# Reshaping a minibinder against NirD

The binder covered a surface of NirD, the small subunit of nitrite reductase from Gammaproteobacteria, made of β-strands, neighbouring loops and short helical turns. The 77-residue minibinder paired its first strand with a target strand, set its second strand nearby, and laid its first and third helices against the adjoining surface.

Target: MSQLAYALENQPEIQQQPVLLCQQQDLVPYSGVAARFAEHAIALFYLPGKEVELYGVSHIDPASGAPVMAHGLLGESKGAFYIAAPLHKQQYQLSDGQCLSDSTLKLQVFNVQLQHGQVWLLPPME

Starting binder: SKRYVWVVNFTVIKAKAFKKVLKGEDEEEIFEFIKKKIKLKPKKYVKPDPEEFEKWVDEEAKYLLLVLLEEKKRRLN

Computed backbone of the complex, before any changes:
Amino acid sequence: MSQLAYALENQPEIQQQPVLLCQQQDLVPYSGVAARFAEHAIALFYLPGKEVELYGVSHIDPASGAPVMAHGLLGESKGAFYIAAPLHKQQYQLSDGQCLSDSTLKLQVFNVQLQHGQVWLLPPME
Amino acid sequence: SKRYVWVVNFTVIKAKAFKKVLKGEDEEEIFEFIKKKIKLKPKKYVKPDPEEFEKWVDEEAKYLLLVLLEEKKRRLN
Repeated sequence: MSQLAYALENQPEIQQQPVLLCQQQDLVPYSGVAARFAEHAIALFYLPGKEVELYGVSHIDPASGAPVMAHGLLGESKGAFYIAAPLHKQQYQLSDGQCLSDSTLKLQVFNVQLQHGQVWLLPPME
Repeated sequence: SKRYVWVVNFTVIKAKAFKKVLKGEDEEEIFEFIKKKIKLKPKKYVKPDPEEFEKWVDEEAKYLLLVLLEEKKRRLN
């Protein structure tokens, strides 16, 4: 393999600017709302009154490959929130996307924030 | 490249579509109902490319119907 071919490896695509996804009033308390931006399908979960009020995860369930996570059932245990996928019943922790029953499955987590009534998608944390 | 954002609140759509599923209405008719309802809220910040928007609507409607059909099965078992 040539040094030139190795040097031409593609770099991962990285979002560099905040993206306005929607307004706070577009969200549904304790239920999922789907957002589509570029190639991303995002499920937003708005939890008013909790320590962390907004979570954004992939709308695509890694167990099935289906864009269904906004339809998931929200659960809480000891202050941690998780979402149960509707098709295969896999449960994912909203904070880090870890599947509770299958360590090989992880739901992508997005850096989302509520700022002044607006829902922002931010670049990934370092 | 085109940048677009589309946000869907499923609360009313799911309730109405699930009633149709429970009544045993035709799945193709329920699919078209869901697509119609999803399209009623255009995003004011960015206009979607029409072809990409139709693709998203089709995909969302297809999988919402699947989710509702599976929910019916769970309730009957």

All structures and binding outcomes here were computed, and none was measured at the bench. Each trial made several replacements in the parent, the best design up to that point. Residues belong to the binder unless marked as NirD's or the target's.

## Trial 1

When it came to Phe10→Val + Lys43→Glu + Glu59→Phe + Arg74→His, predicted binding got far worse. In the first helix, Val10 kept the contact with NirD His71 but no longer reached target Ala34. Glu43 gave up the second strand's salt bridge to target Asp26, and Phe59 the third helix's bridge to target Arg36. His74 removed a like-charge pairing with target Lys89, but any relief was presumably outweighed.

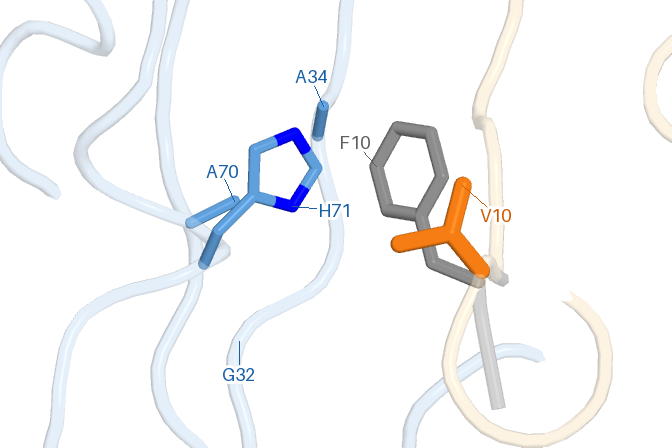
Phe10→Val beside NirD Ala34 and His71, with the old side chain gray, the new one orange and target residues blue. These views use one predicted model apiece and draw its polar contacts as dashes; the discussion ignores those that don't recur across predictions.

## Trial 2

Lys14→Ser + Trp56→Tyr + Tyr63→Leu + Val67→Leu rendered the modelled binder far less potent than the parent. Ser14 lost a glancing contact with NirD His71, and Tyr56 only grazed target Arg36, where tryptophan had packed. Leu63 and Leu67 both lost target Val68. The unchanged Glu59 and Leu66 also lost contacts, suggesting that the third helix sat less well overall.

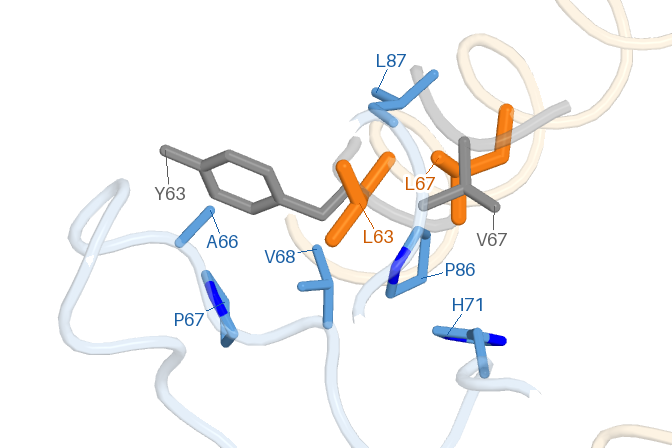
Val67→Leu and Tyr63→Leu with NirD Pro67, Val68, His71 and Leu87.

## Trial 3

Given Arg3→Ser + Tyr45→Asn + Glu70→Gln + Arg74→His, the variant was expected to bind about as well as the parent. Asn45 gave up the second strand's packing on NirD Leu20 and Gln23, while Gln70 gained a hydrogen bond to the backbone of target Leu87, so the two may have offset each other. Ser3 and His74 made only marginal contacts.

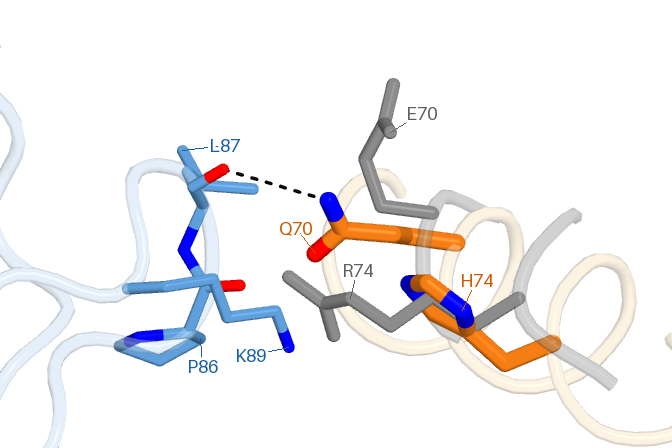
Glu70→Gln and Arg74→His near NirD Pro86, Leu87 and Lys89.

## Trial 4

Predicted affinity for the Tyr45→Val + Glu59→Asp + Tyr63→Ala + Leu66→Met variant stayed about the same. Met66 still rested on NirD Leu87, but Val45 lost contact, the shorter Asp59 no longer bridged to target Arg36, and Ala63 kept only target Pro67. These contacts were apparently more dispensable than they looked.

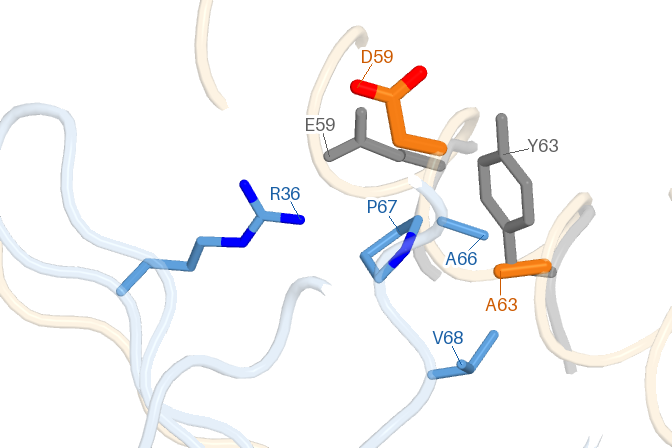
Tyr63→Ala and Glu59→Asp facing NirD Arg36, Ala66, Pro67 and Val68.

## Trial 5

The computed outcome of Val8→Ile + Lys14→Arg + Trp56→Leu was a gain in binding, and this variant became the parent. Ile8 kept the backbone hydrogen bond to NirD Ala34 and added packing against it. Arg14 hydrogen-bonded to target His71, which lysine had merely brushed, and Leu56 still packed on target Arg36. Tyr4 also engaged target Arg36 and the backbone of Ala38, although Val5 lost target Phe37. No single replacement could be credited.

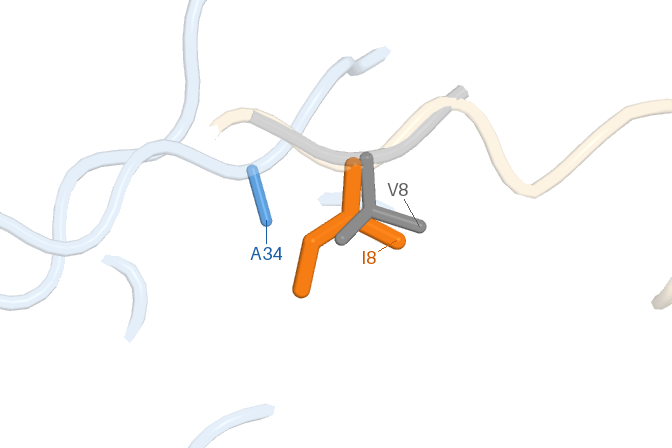
Val8→Ile against NirD Ala34.

## Trial 6

Glu59→Ser + Glu60→Arg + Val67→Pro yielded a binder predicted to grip far less firmly than the parent. It could not be placed reliably on the target, so its contacts were unknown. Both acids that had paired with NirD Arg36 were gone, one exchanged for a positive charge, and proline may have distorted the third helix where valine had met target Val68, His71, Pro86 and Leu87.

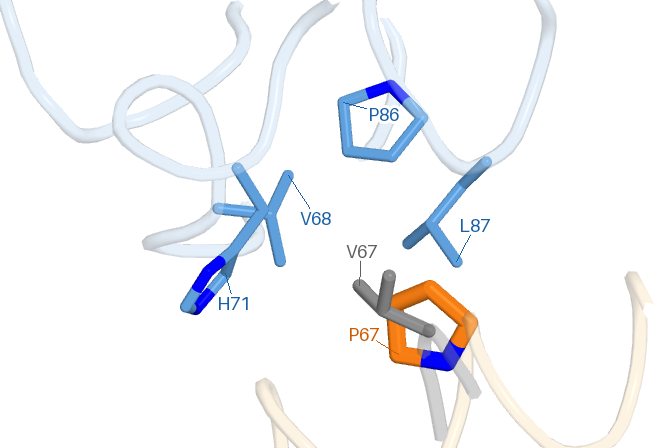
Val67→Pro, with the variant laid onto the parent's pose, near NirD Val68, His71, Pro86 and Leu87.

## Trial 7

With Val5→Ile + Ile8→Val + Thr11→Lys + Leu40→Lys, modelled binding stayed roughly where it was. Ile5 reached NirD Phe37 as well as Leu21, and Lys11 packed on target Val28, while Val8 kept its backbone bond but stopped packing on target Ala34. Position 40 stayed clear of the interface. Small gains and losses may have balanced.

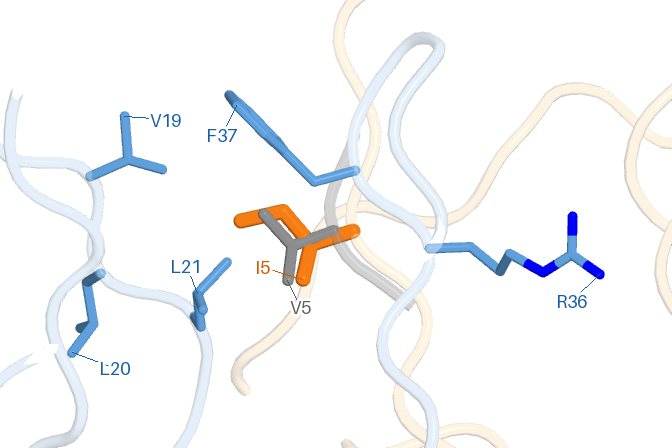
Val5→Ile between NirD Leu21 and Phe37.

## Trial 8

Lys44→His + Tyr45→Trp + Glu60→Val + Leu64→Ala rendered the binder less potent in the prediction. In this parent, Lys44 and Tyr45 both bonded to NirD Asp26, and Tyr45 also lay along target Leu21 to Gln23. Neither new residue held a contact. Val60 lost the salt bridge to target Arg36 and the hydrogen bond to His59, and Ala64 scarcely reached target His71, so the damage was widely spread.

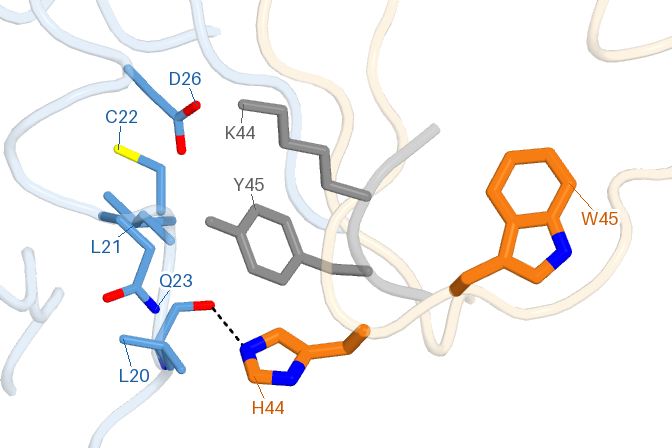
Tyr45→Trp and Lys44→His near NirD Leu21, Cys22, Gln23 and Asp26.

## Trial 9

Given Val7→Trp + Glu59→Phe + Glu60→Asp + Val67→Leu, the variant was expected to fall short of the parent. Trp7 touched more of NirD, adding Asp26 and Val33, but Tyr4, Ile8 and Lys44 lost contacts, as though its bulk had unsettled the strands. Phe59 could not bridge to target Arg36. Asp60 could, but missed target His59. Leu67 kept valine's partners.

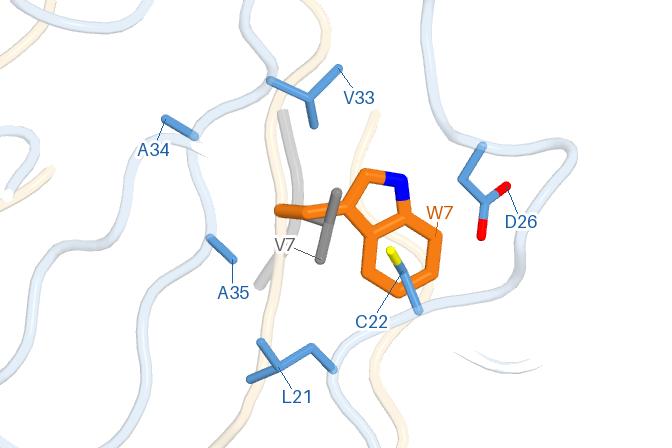
Val7→Trp among NirD Cys22, Asp26, Val33 and Ala35.

## Trial 10

Predicted affinity for the Phe10→Glu + Leu56→Gln + Val67→Met variant went down sharply. Glu10 hydrogen-bonded to NirD His71 but left Ala34. Gln56 and Met67 kept their predecessors' partners, and Arg3 even gained a salt bridge to target Glu13. The contacts hardly explained so large a drop, though putting polar groups in two formerly hydrophobic positions may have been costly.

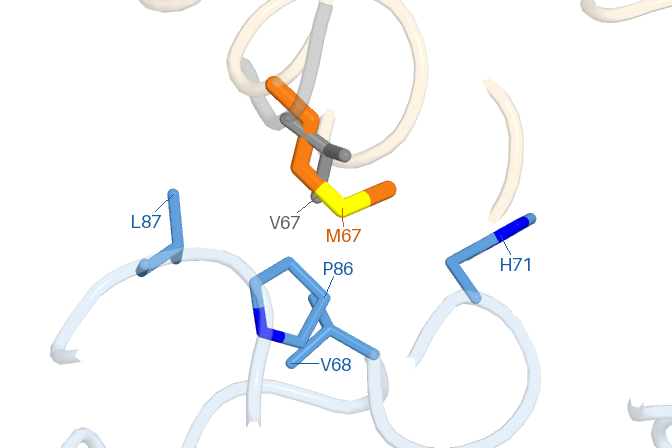
Val67→Met against NirD Val68, His71, Pro86 and Leu87.

## Trial 11

The modelled outcome of Ile8→Glu + Asn9→Val + Leu66→Phe was a large loss of binding. Glu8 retained the backbone bond to NirD Ala34 without packing on it, and Lys44 lost its bridge to target Asp26. Val9 picked up target Val33, and Phe66 stayed on target Leu87. Since valine at position 8 had been tolerated without that packing, a charge beside the paired strands seemed a likelier problem.

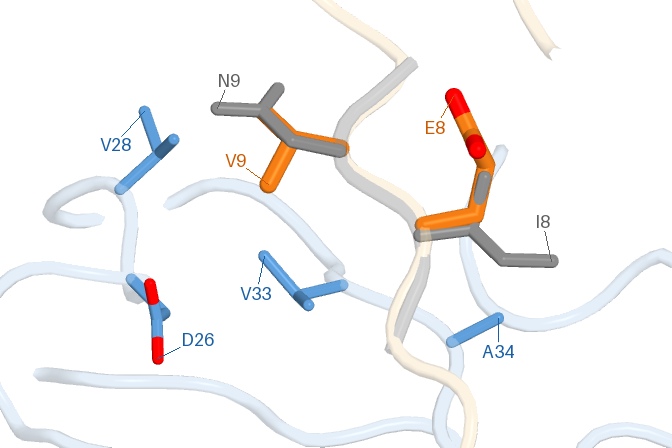
Ile8→Glu and Asn9→Val near NirD Val28, Val33 and Ala34.

## Trial 12

Val7→Asn + Tyr45→Phe + Glu70→Asp yielded a binder computed to hold the target less firmly. Asn7 kept NirD Ala35 but lost Cys22, and a polar amide probably suited that nonpolar spot poorly. Phe45, lacking the hydroxyl, lost tyrosine's hydrogen bonds and packed on target Leu20 instead. Asp70 stayed on target Leu87, while Tyr4 and Ile8 lost contacts along the paired strand.

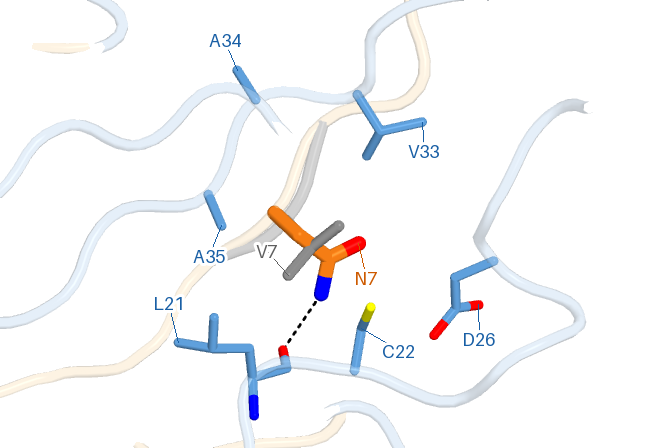
Val7→Asn near NirD Cys22 and Ala35.

## Trial 13

As for Phe31→Tyr + Lys44→Pro + Tyr63→Ala, predicted binding barely moved. Position 31, in the second helix, stayed off the target. Pro44 dropped the salt bridge to NirD Asp26, and Ala63 again lost target Ala66 and Val68. Neither Lys44 nor the ring of Tyr63 appeared essential.

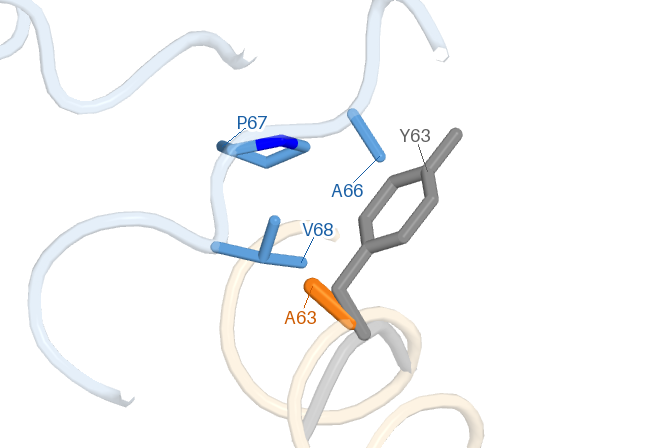
Tyr63→Ala opposite NirD Ala66, Pro67 and Val68.

## Trial 14

Val5→Ile + Gly24→Asn + Lys41→Arg left the binder about as potent as the parent in the model. Positions 24 and 41 lay away from NirD, and this time Ile5 packed only on target Leu21, as valine had. Val7 lost target Ala35 and Tyr45 its bond to the target Gln23 backbone, at no evident cost.

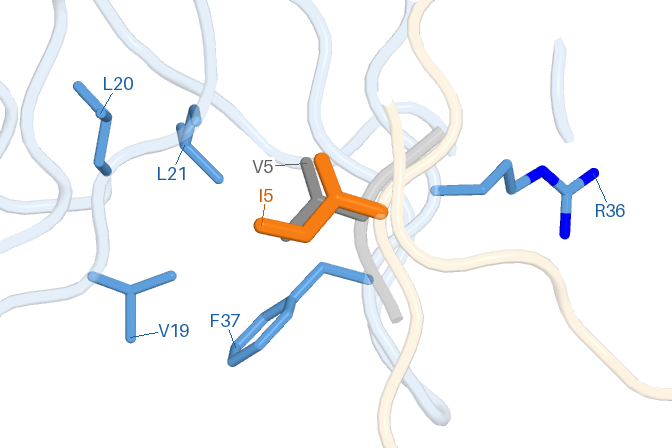
Val5→Ile near NirD Leu21 and Phe37.

## Trial 15

Given Tyr4→Trp + Phe10→Trp + Tyr45→Phe + Glu70→Met, the variant was expected to bind less well than the parent. Trp4 kept NirD Arg36 but lost its packing and hydrogen bond at Ala38. Trp10 touched only target His71, Phe45 again traded its hydrogen bonds for packing on target Leu20, and Met70 remained on target Leu87. Staying aromatic was apparently not enough to preserve the fit.

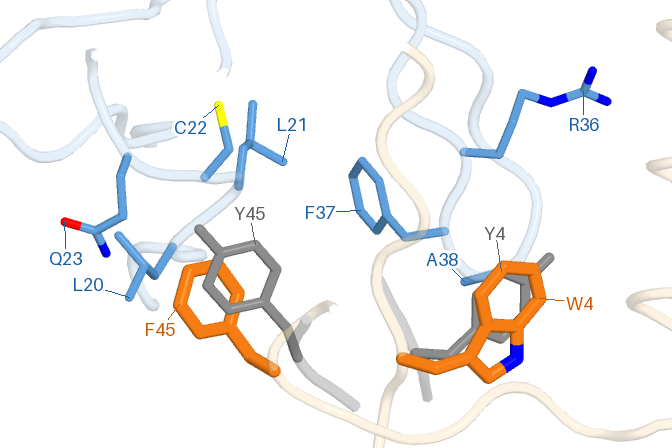
Tyr4→Trp and Tyr45→Phe with NirD Leu20, Gln23, Arg36 and Ala38.

## Trial 16

Predicted affinity for the Arg14→Leu + Leu56→Glu + Glu60→Asp variant fell steeply. Leu14 could not hydrogen-bond to NirD His71, and the shorter Asp60 again kept target Arg36 while missing His59. Glu56 added a salt bridge to target Arg36, which did not rescue the design, perhaps because it crowded acids together. Tyr4 and Ile8 lost packing, and Lys43 took over target Asp26 from Lys44.

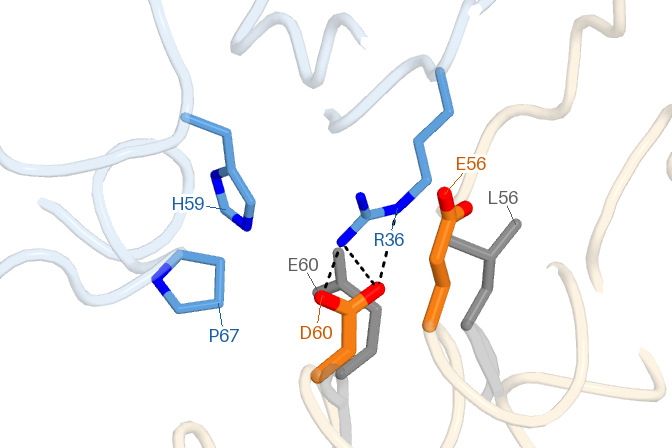
Glu60→Asp and Leu56→Glu around NirD Arg36, His59 and Pro67.

## Trial 17

The computed outcome of Ile8→Val + Thr11→Lys + Lys39→Arg + Lys44→Phe was no real change in binding. Val8 again kept only its backbone bond to NirD Ala34, Lys11 skimmed target Val28, and Arg39 made no lasting contact. Phe44 and the unchanged Tyr45 both let go of target Asp26, but Lys43 bridged to it instead, suggesting that either lysine could serve.

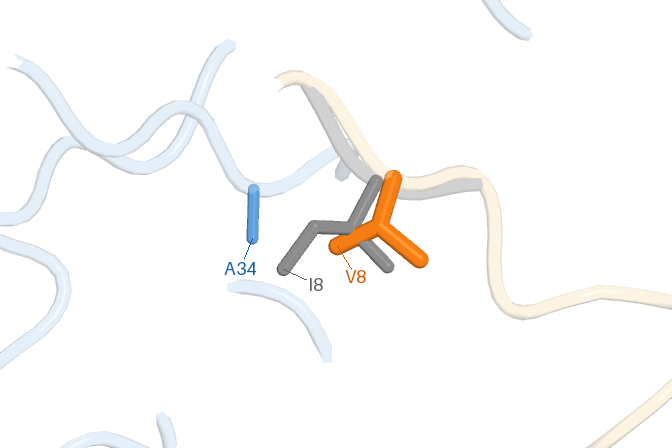
Ile8→Val beside NirD Ala34.

## Trial 18

Arg3→Asn + Val5→Ile + Pro42→Val + Lys47→Pro yielded a binder predicted to grip more firmly, and it became the parent. Ile5 packed on NirD Leu21 and Phe37, while Asn3 released the latter. Val42 and Pro47, in the loops flanking the second strand, made no steady contact but may have adjusted that strand: Lys43 replaced Lys44 on target Asp26, and Tyr45 packed on target Gln23. Phe10 lost target Ala34 and Leu56 lost target Arg36. Ile5 had appeared in neutral trials too, so it could not take the credit alone.

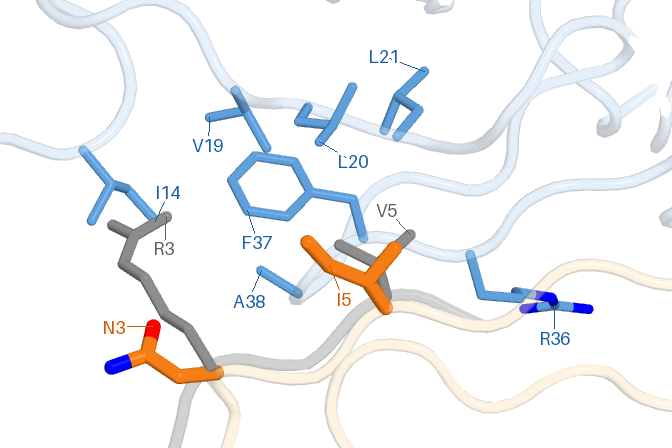
Val5→Ile and Arg3→Asn near NirD Val19, Leu21 and Phe37.

## Trial 19

When it came to Ile5→Tyr + Arg14→Lys + Glu71→Lys, predicted binding got worse. Tyr5 kept NirD Phe37 but lost Leu21, and neighbouring Tyr4 came away from target Ala38, suggesting that the ring fitted poorly. Lys14 lost the hydrogen bond to target His71, and Lys71 gave up a faint contact with target Lys89.

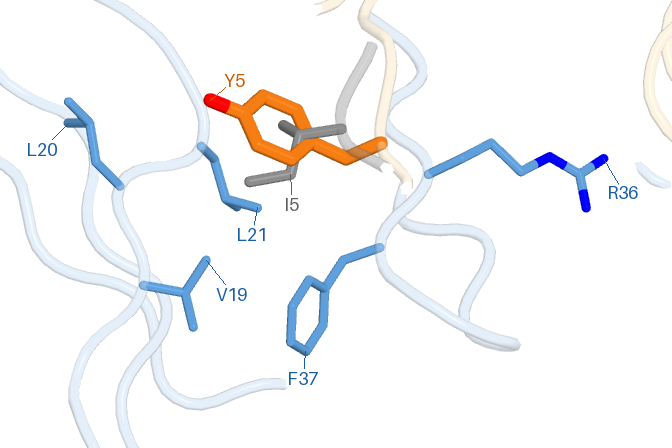
Ile5→Tyr near NirD Leu21 and Phe37.

## The best design

The trial 18 variant was the best overall, with a confidently modelled interface and better predicted binding than the start. It carried Val8→Ile + Lys14→Arg + Trp56→Leu from trial 5, together with Arg3→Asn + Val5→Ile + Pro42→Val + Lys47→Pro.

Final binder: SKNYIWVINFTVIRAKAFKKVLKGEDEEEIFEFIKKKIKLKVKKYVPPDPEEFEKLVDEEAKYLLLVLLEEKKRRLN

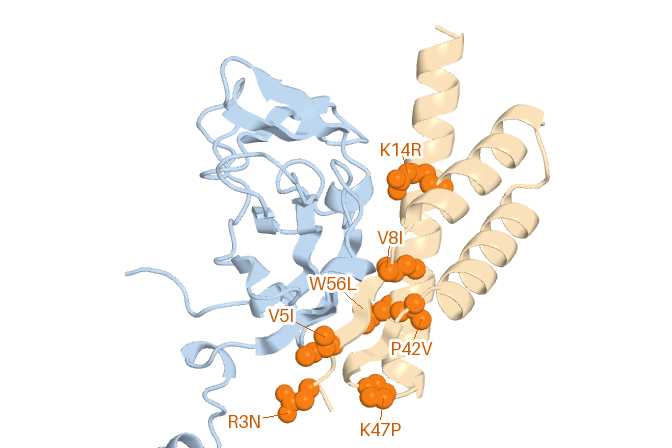
The final complex, with NirD pale blue, the binder pale orange and side chains that differ from the start as orange spheres.

## What NirD wants from a binder

Because replacements always came in groups, preferences at single positions remain inferences. The predictions favored binder residues 4 to 8 paired with NirD Ala34 to Ala38, with tyrosine at 4, Trp6 on target Arg36, and β-branched hydrophobic side chains at 5, 7 and 8. Variants with a bulky ring at 5 or 7, asparagine at 7 or glutamate at 8 all fared worse.

Around target His71, the predictions favored Phe10, a hydrogen-bonding Arg14, Leu64 and a compact Val67. Every variant that altered Phe10 or Val67 lost ground, even with a similar side chain. So did every variant that altered Glu60, which was long enough to reach both target Arg36 and His59. Position 59 did best as an acid, and 56 as leucine rather than a polar residue.

Target Asp26 was well served by a lysine at 43 or 44. Tyr45 was dispensable in the starting design, but later variants that exchanged it for another aromatic did worse. Position 63 tolerated alanine, and 66 tolerated methionine. Overall, the predictions favored preserving the strand pairing, the close fit around target His71 and the acids beside target Arg36, and avoiding extra bulk or charge in hydrophobic positions just to add a contact.